# Editing a nanobody against acyl dehydratase

Target, acyl dehydratase: MSDPLHVHFEDLEIGQVLQLGACAVDEAAIEVFVTHFAPGWDLAYGAPDALVYALWSRLQSDKSAGWAQSKLLAVDGLRYMRNPPAGELLRGRMTVMGKDPVGDEKGIVIAQHDLLDEGGRLVFSCLTRGLFVRR

Starting nanobody, numbered sequentially along the chain: QVQLVESGGGMVQPGGSLRLSCAASGFTFSNFLMSWVRRAPGKGPEWVSSIYPDGDSTLYADSVKGRFTISRDNAKNTLYLQMNSLKPEDTALYYCAKGAFFDISQVKDWGQGTQVTVSS

This is the structural model for those sequences.
């Protein structure tokens, strides 16, 4: 298998902003989620907080597929600004906030992650600490 | 080679206005969070404001909120700071920085700064 881009510790720069792509809030996904994990949640309230997290997690996972990231060590500072309704389009954004080398082989990348609506308003944010392989 | 060149500083009376500019080169400006940081006499660096590549997501220190407006022109690789209602405590050397506000000690790329002096 060809792995055309292995993002390593050195390839991410402090201040760099990466687009994580977009997702739509799927009505069927809300229904499935509520059935299994949030009985009693009114579908008119939009996506539950944990589903919003899952939407971000999917965008992040897809973007970082093939990166030289050995482990996501922590997700901190979860902020849920609102519950987006079914059909809403969200866009993901990652910002490199810090980098800490850990010996010669690894480094920790600290990043802010945001989900934004079409008007650029914040829907969700968190801070990640990722363990990356150094070249 | 990253280069950041600030301009637009000067002397102004309290209540006055100035507009700072920062010309950026040596990196893909439109991919980066950009910040203004200032250093007042006898003090360490203080984060002032940051702006995301989209030009609409902005952050401000409480001390400047409502008085300062950060903006950017990605086609011209230029960062701006509009400073209104200036106060003597805004007197500082103002730096353009490539990077995030979370921990300014992580910022590696700075300009040489432009002096702002607010005095009557």
């Amino acid at each position: 298998m060809s792995d055309p881009l292995h993002v390593h510790f050195e390839d991410l720069e402090i201040g760099q902003v990466l687009q994580l792509g977009a997702c739509a809030v799927d009505e069927a996904a809300i229904e499935v989620f509520v059935t299994h994990f949030a009985p009693g949640w009114d579908l008119a309230y939009g996506a539950p907080d944990a589903l919003v997290y899952a939407l971000w997690s999917r965008l992040q996972s897809d973007k970082s597929a093939g990166w030289a990231q050995s482990k996501l060590l922590a997700v901190d500072g979860l902020r849920y600004m609102r519950n987006p309704p079914a059909g809403e389009l969200l866009r993901g954004r990652m910002t490199v906030m810090g980098k800490d080398p850990v010996g010669d082989e690894k480094g920790i990348v600290i990043a802010q992650h945001d989900l934004l609506d079409e008007g650029g308003r914040l829907v969700f944010s968190c801070l990640t600490r990722g363990l990356f392989v150094r070249r | 080679q990253v280069q950041l060149v600030e301009s637009g500083g000067g002397m102004v009376q309290p209540g006055g206005s100035l507009r700072l500019s920062c010309a950026a080169s040596g990196f893909t400006f439109s991919n980066f969070l950009m910040s203004w940081v200032r250093r007042a006499p006898g003090k360490g660096p203080e984060w002032v404001s940051s702006i995301y590549p989209d030009g609409d997501s902005t952050l401000y220190a409480d001390s400047v909120k409502g008085r300062f407006t950060i903006s950017r022109d990605n086609a011209k690789n230029t960062l701006y700071l509009q400073m209104n209602s200036l106060k003597p405590e805004d007197t500082a050397l103002y730096y353009c920085a490539k990077g995030a506000f979370f921990d300014i000690s992580q910022v590696k790329d700075w300009g040489q700064g432009t002096q702002v002096t607010v005095s009557s």

All structures and outcomes here are computed predictions, untested by experiment.

## Trial 1: S to K at position 105

Binder S105, in CDR3, makes no lasting target contact. What does lysine do here?

Prediction: The modelled interface holds steady, and the starting design remains the current lead. Lysine finds no partner either.

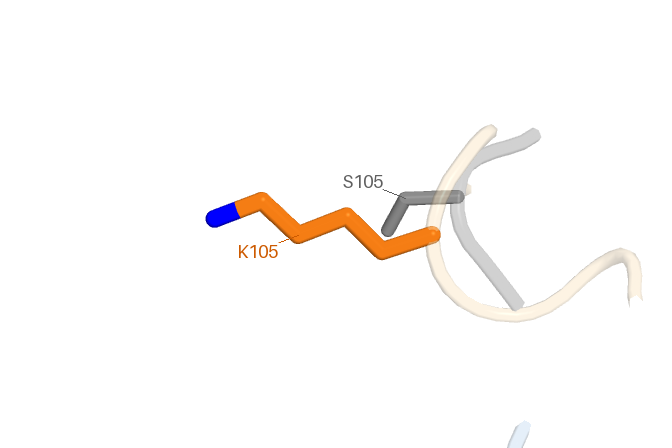
S to K at position 105, old side chain gray and new orange, with no target residue (otherwise blue) near enough to draw. The close-ups each come from a single predicted structure, whose polar contacts are dashed; the description keeps to bonds found in a majority of the models.

## Trial 2: A to G at position 100

Binder A100 grazes target I14. Does removing its methyl group matter?

Prediction: The modelled interface improves, and the edit is kept. Glycine makes no stable contact, so contacts cannot explain the gain; added loop flexibility might.

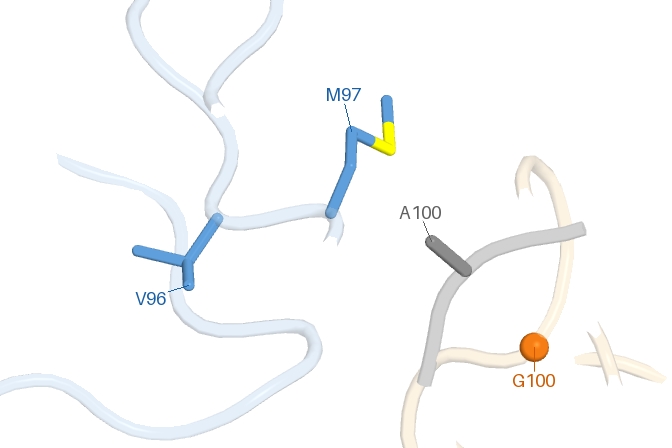
A to G at position 100, with target V96 and M97.

## Trial 3: F to L at position 101, F to G at position 102

Binder F101 brushes target M97, while F102 rests against target M97 and L127. What happens without both rings?

Prediction: This pair improves the modelled interface and joins the current lead. L101 now packs against target M97, which G102 only skims. Less bulk may let leucine settle closer, though neither edit can be credited alone.

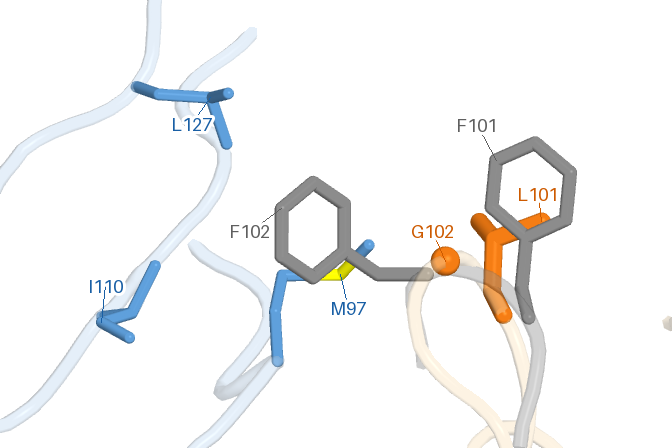
F to L at position 101 and F to G at position 102, with target M97, I110 and L127.

## Trial 4: Y to V at position 52, G to K at position 99

Binder Y52, in CDR2, leans on target R93, and G99 lightly touches target I14 and G15. How do valine and lysine fare?

Prediction: The modelled interface deteriorates sharply, and both edits are dropped. No reliable pose emerges, so lost ring packing and crowding by lysine are only possibilities.

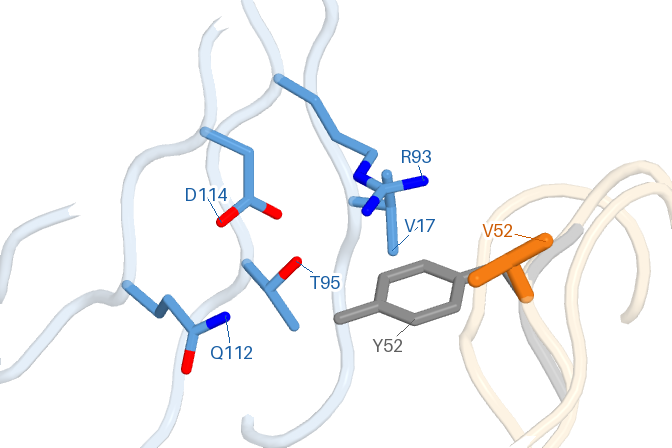
Y to V at position 52, overlaid on the earlier pose, with target V17, R93 and T95.

## Trial 5: K to M at position 98

Binder K98 forms a salt bridge with target E13. What follows from a similarly long but uncharged side chain?

Prediction: The modelled interface deteriorates, so lysine stays. Methionine merely brushes target I14, and the lost charge pairing is the likely cost.

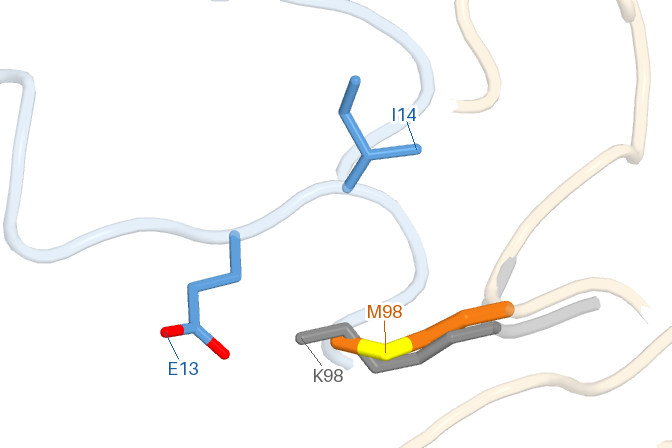
K to M at position 98, with target E13 and I14.

## Trial 6: L to F at position 33, Y to F at position 52

Binder L33, in CDR1, shares a backbone hydrogen bond with target G15, and Y52 lies against target R93. What if both become phenylalanine?

Prediction: A large deterioration of the modelled interface rules the pair out. The nanobody's placement is uncertain, leaving no contacts to interpret, though a ring at 33 might crowd the backbone pairing.

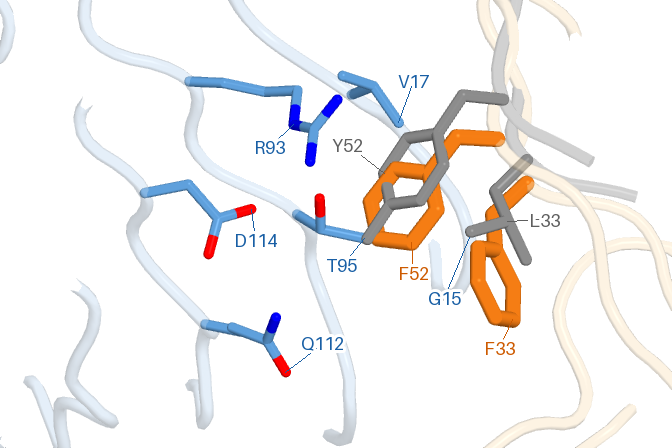
L to F at position 33 and Y to F at position 52, with target G15, R93 and T95.

## Trial 7: L to T at position 33, Y to W at position 52

With binder L33 still bonded to target G15 and Y52 against target R93, how do threonine and tryptophan compare?

Prediction: The modelled interface is about level, and the current lead stands. T33 keeps the backbone bond and adds another hydrogen bond to target G15. W52 packs against target V17 and R93 and hydrogen-bonds to T95, while binder D54 gains a salt bridge with target R93. Extra polar contacts may only repay the cost of shedding water.

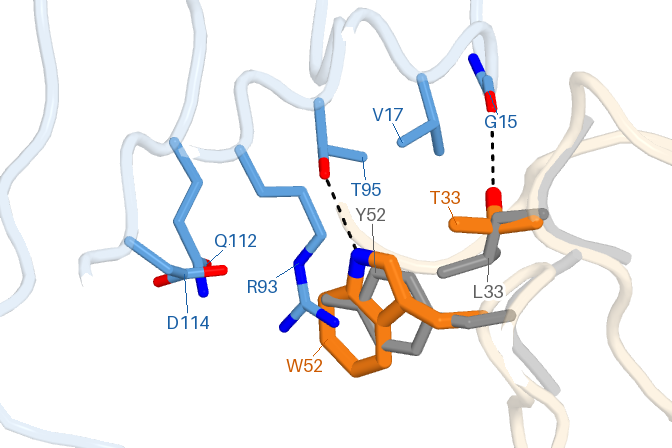
L to T at position 33 and Y to W at position 52, with target G15, V17, R93 and T95.

## Trial 8: Q to Y at position 106

Binder Q106 sits against target G98 and hydrogen-bonds to target D100 and the K99 backbone. What does tyrosine change?

Prediction: The modelled interface improves, making this the current lead. Y106 loses the backbone bond but keeps one to target D100, and covers target M97, G98, D100 and I110. Binder L101 also gains packing against target T95 and Q112. Tyrosine probably suits this mixed patch by combining a broad ring with a polar tip.

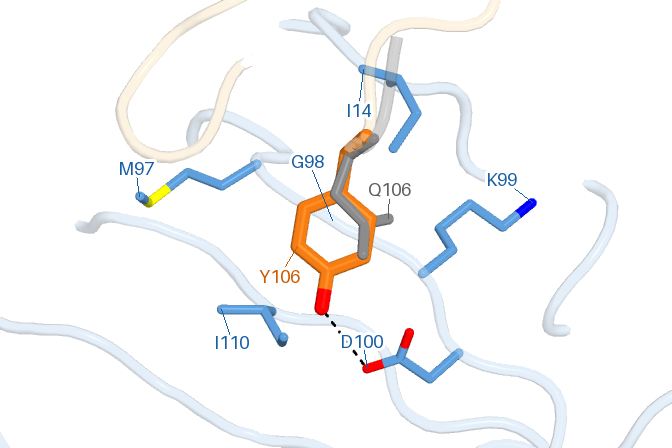
Q to Y at position 106, with target M97, G98, K99, D100 and I110.

## Trial 9: Y to G at position 52, P to L at position 53

Binder Y52 now contacts target R93 and T95, and P53 rests on target V17. What do glycine and leucine bring?

Prediction: The modelled interface deteriorates greatly, and neither edit is kept. There is no dependable pose; losing both the aromatic ring and the rigid proline may unsettle CDR2.

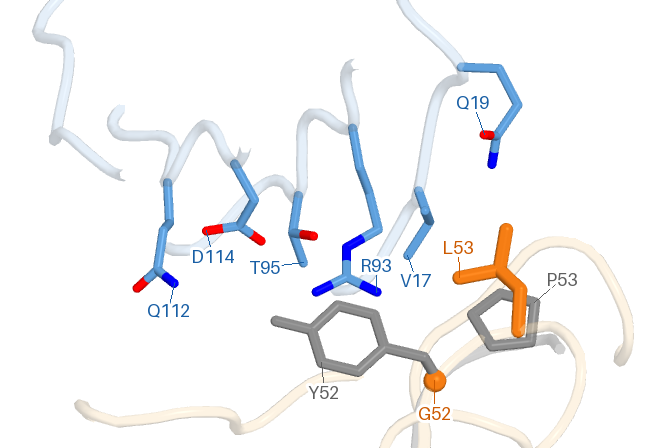
Y to G at position 52 and P to L at position 53, overlaid on the earlier pose, with target V17, R93 and T95.

## Trial 10: N to D at position 31, S to I at position 57

Binder N31 pairs backbones with target V17, and S57 hydrogen-bonds to target R93. How do an acid and a hydrophobic branch behave here?

Prediction: The pair is discarded, as the modelled interface deteriorates markedly. D31 keeps the backbone bond, I57 trades target R93 for L116, and binder D56 gains a salt bridge with target R91. Binder L33 and L101 lose target T95, and L101 also loses target Q112. These losses probably outweigh the gains.

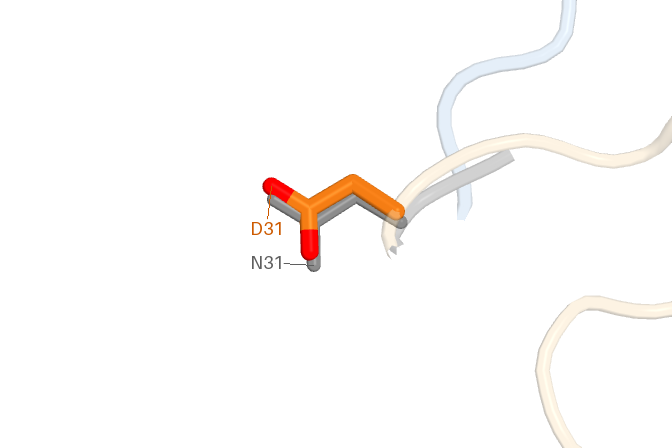
N to D at position 31, with no target residue near enough to draw.

## Trial 11: L to W at position 33

Binder L33 pairs backbones with target G15 and packs against target T95. What is tryptophan's effect?

Prediction: The modelled interface deteriorates severely, with no trustworthy pose, and leucine stays. Alongside the phenylalanine and threonine variants, this suggests limited room at 33.

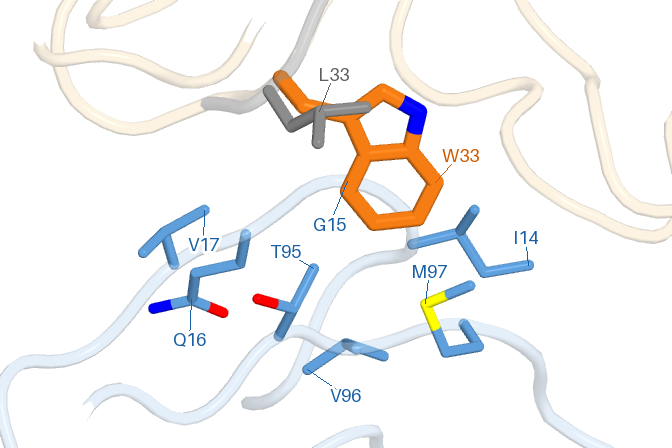
L to W at position 33, with target G15, V17 and T95.

## Trial 12: G to W at position 99

Binder G99 skims target I14 and G15. What happens when it gains a large side chain?

Prediction: Glycine is retained, because the modelled interface deteriorates steeply. W99 still only skims those residues. Binder Y52 gains target V17 and Y106 trades target I110 for I14, while L101 loses target T95 and Q112. The bulk seems to displace CDR3.

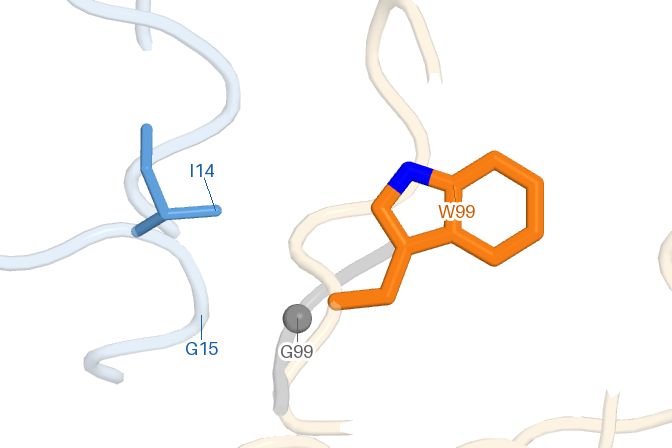
G to W at position 99, with target I14 and G15.

## Trial 13: Y to F at position 52, Y to G at position 106

Binder Y52 meets target R93 and T95, while Y106 spans target M97, G98, D100 and I110. What comes of trimming both?

Prediction: The modelled interface deteriorates heavily, and both tyrosines stay. F52 packs against target V17 and R93, but G106 only grazes target I14. Binder L33 and L101 lose target T95, and L101 loses target Q112. Trial 8 points to the missing ring at 106, though the other edit may contribute.

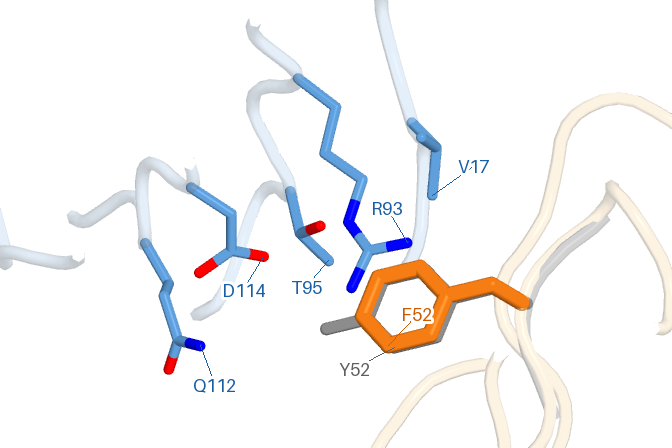
Y to F at position 52, with target V17, R93 and T95.

## Trial 14: S to D at position 57, S to K at position 105

Binder S57 hydrogen-bonds to target R93, and S105 has no regular partner. Do charges make a difference?

Prediction: The modelled interface is essentially unchanged, so the current lead remains. D57 forms a salt bridge with target R93, and K105 stays unengaged. Either kind of polar link to that arginine appears to serve.

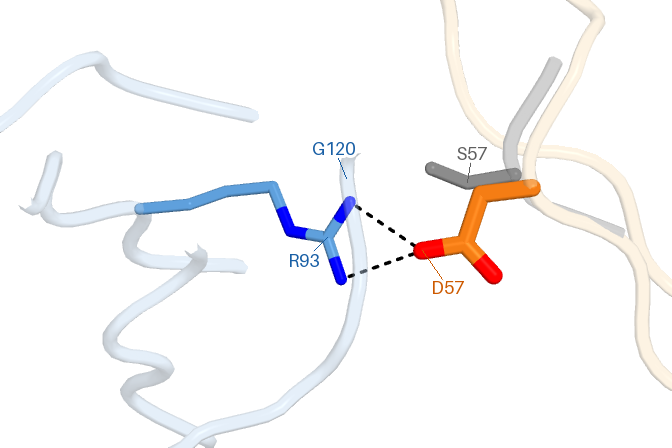
S to D at position 57, with target R93 and G120.

## Trial 15: F to Q at position 32, P to L at position 53

Binder F32 lies across target E13 through Q16, and P53 meets target V17. How do glutamine and leucine perform?

Prediction: Together they make the modelled interface deteriorate greatly and are dropped. Q32 touches target G15 and hydrogen-bonds to target E13 and the Q16 backbone. L53 retains target V17, joined by binder Y52, and binder K98 bonds to the target I14 backbone. Polar bonds may not replace a broad ring, or proline's rigidity may be missed.

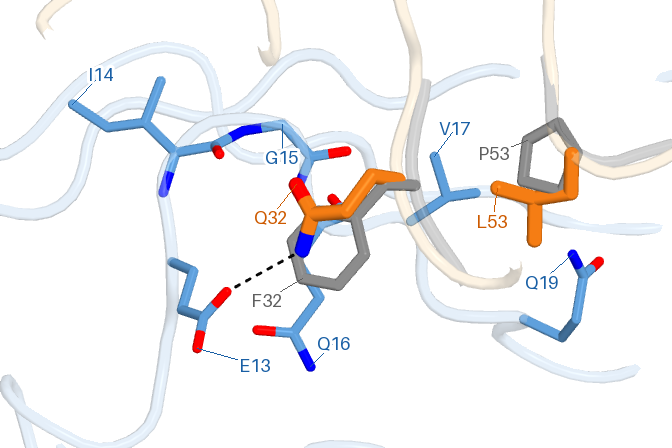
F to Q at position 32 and P to L at position 53, with target E13 through V17.

## Trial 16: G to E at position 99, D to W at position 103

Binder G99 has glancing contact with target I14 and G15, as D103 does with target M97. What if both grow?

Prediction: The modelled interface deteriorates sharply, and the current lead stands. No credible pose shows why, though crowding at 99 would fit the earlier trials.

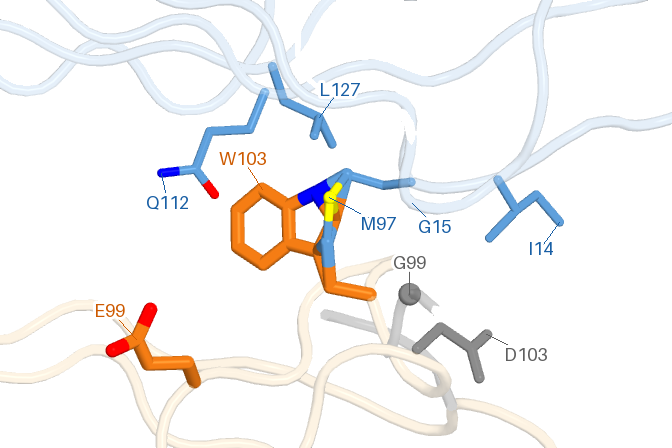
G to E at position 99 and D to W at position 103, with target I14, G15 and M97.

## Trial 17: F to S at position 32, L to W at position 101

Binder F32 covers target E13 through Q16, and L101 nestles against target T95, M97 and Q112. What does shrinking one and enlarging the other do?

Prediction: Neither edit is kept, since the modelled interface deteriorates severely. S32 just brushes target G15, against which binder L33 now packs. W101 hydrogen-bonds to target Q112 but lacks leucine's packing. Lost nonpolar contact at either position could be responsible.

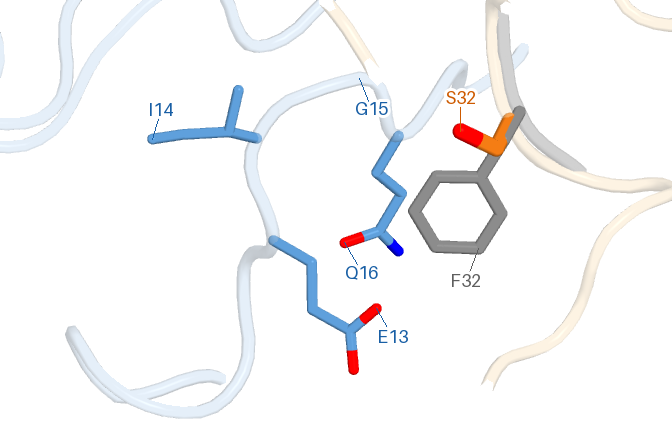
F to S at position 32, with target E13 through Q16.

## What this target wants from a binder

The best design carries A to G at position 100, F to L at position 101, F to G at position 102 and Q to Y at position 106. Its modelled interface improves greatly on the start and is confidently predicted.

Final nanobody: QVQLVESGGGMVQPGGSLRLSCAASGFTFSNFLMSWVRRAPGKGPEWVSSIYPDGDSTLYADSVKGRFTISRDNAKNTLYLQMNSLKPEDTALYYCAKGGLGDISYVKDWGQGTQVTVSS

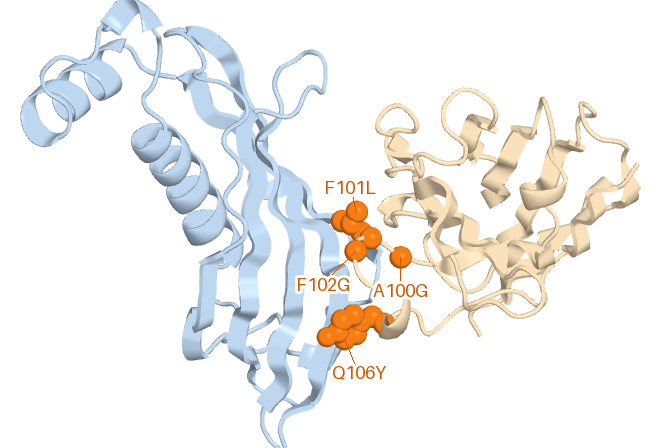
The final complex, target pale blue and binder pale orange, with changed side chains as orange spheres.

The predictions favor backbone pairing from binder positions 31 and 33 to target V17 and G15, with phenylalanine between them and a modest side chain at 33. In CDR2, they favor an aromatic at 52 and a polar group at 57 against target R93, and proline at 53 against target V17. The preferences at 32 and in CDR2 rest on paired edits.

In CDR3, they favor lysine at 98 for target E13, glycines at 99 and 100, and leucine at 101 together with glycine at 102 near target M97. Tyrosine at 106 supplies both packing and a hydrogen bond to target D100. They disfavor bulk at 33 or 99, a lost charge at 98, and combinations that strip the rings from 32, 52 or 106.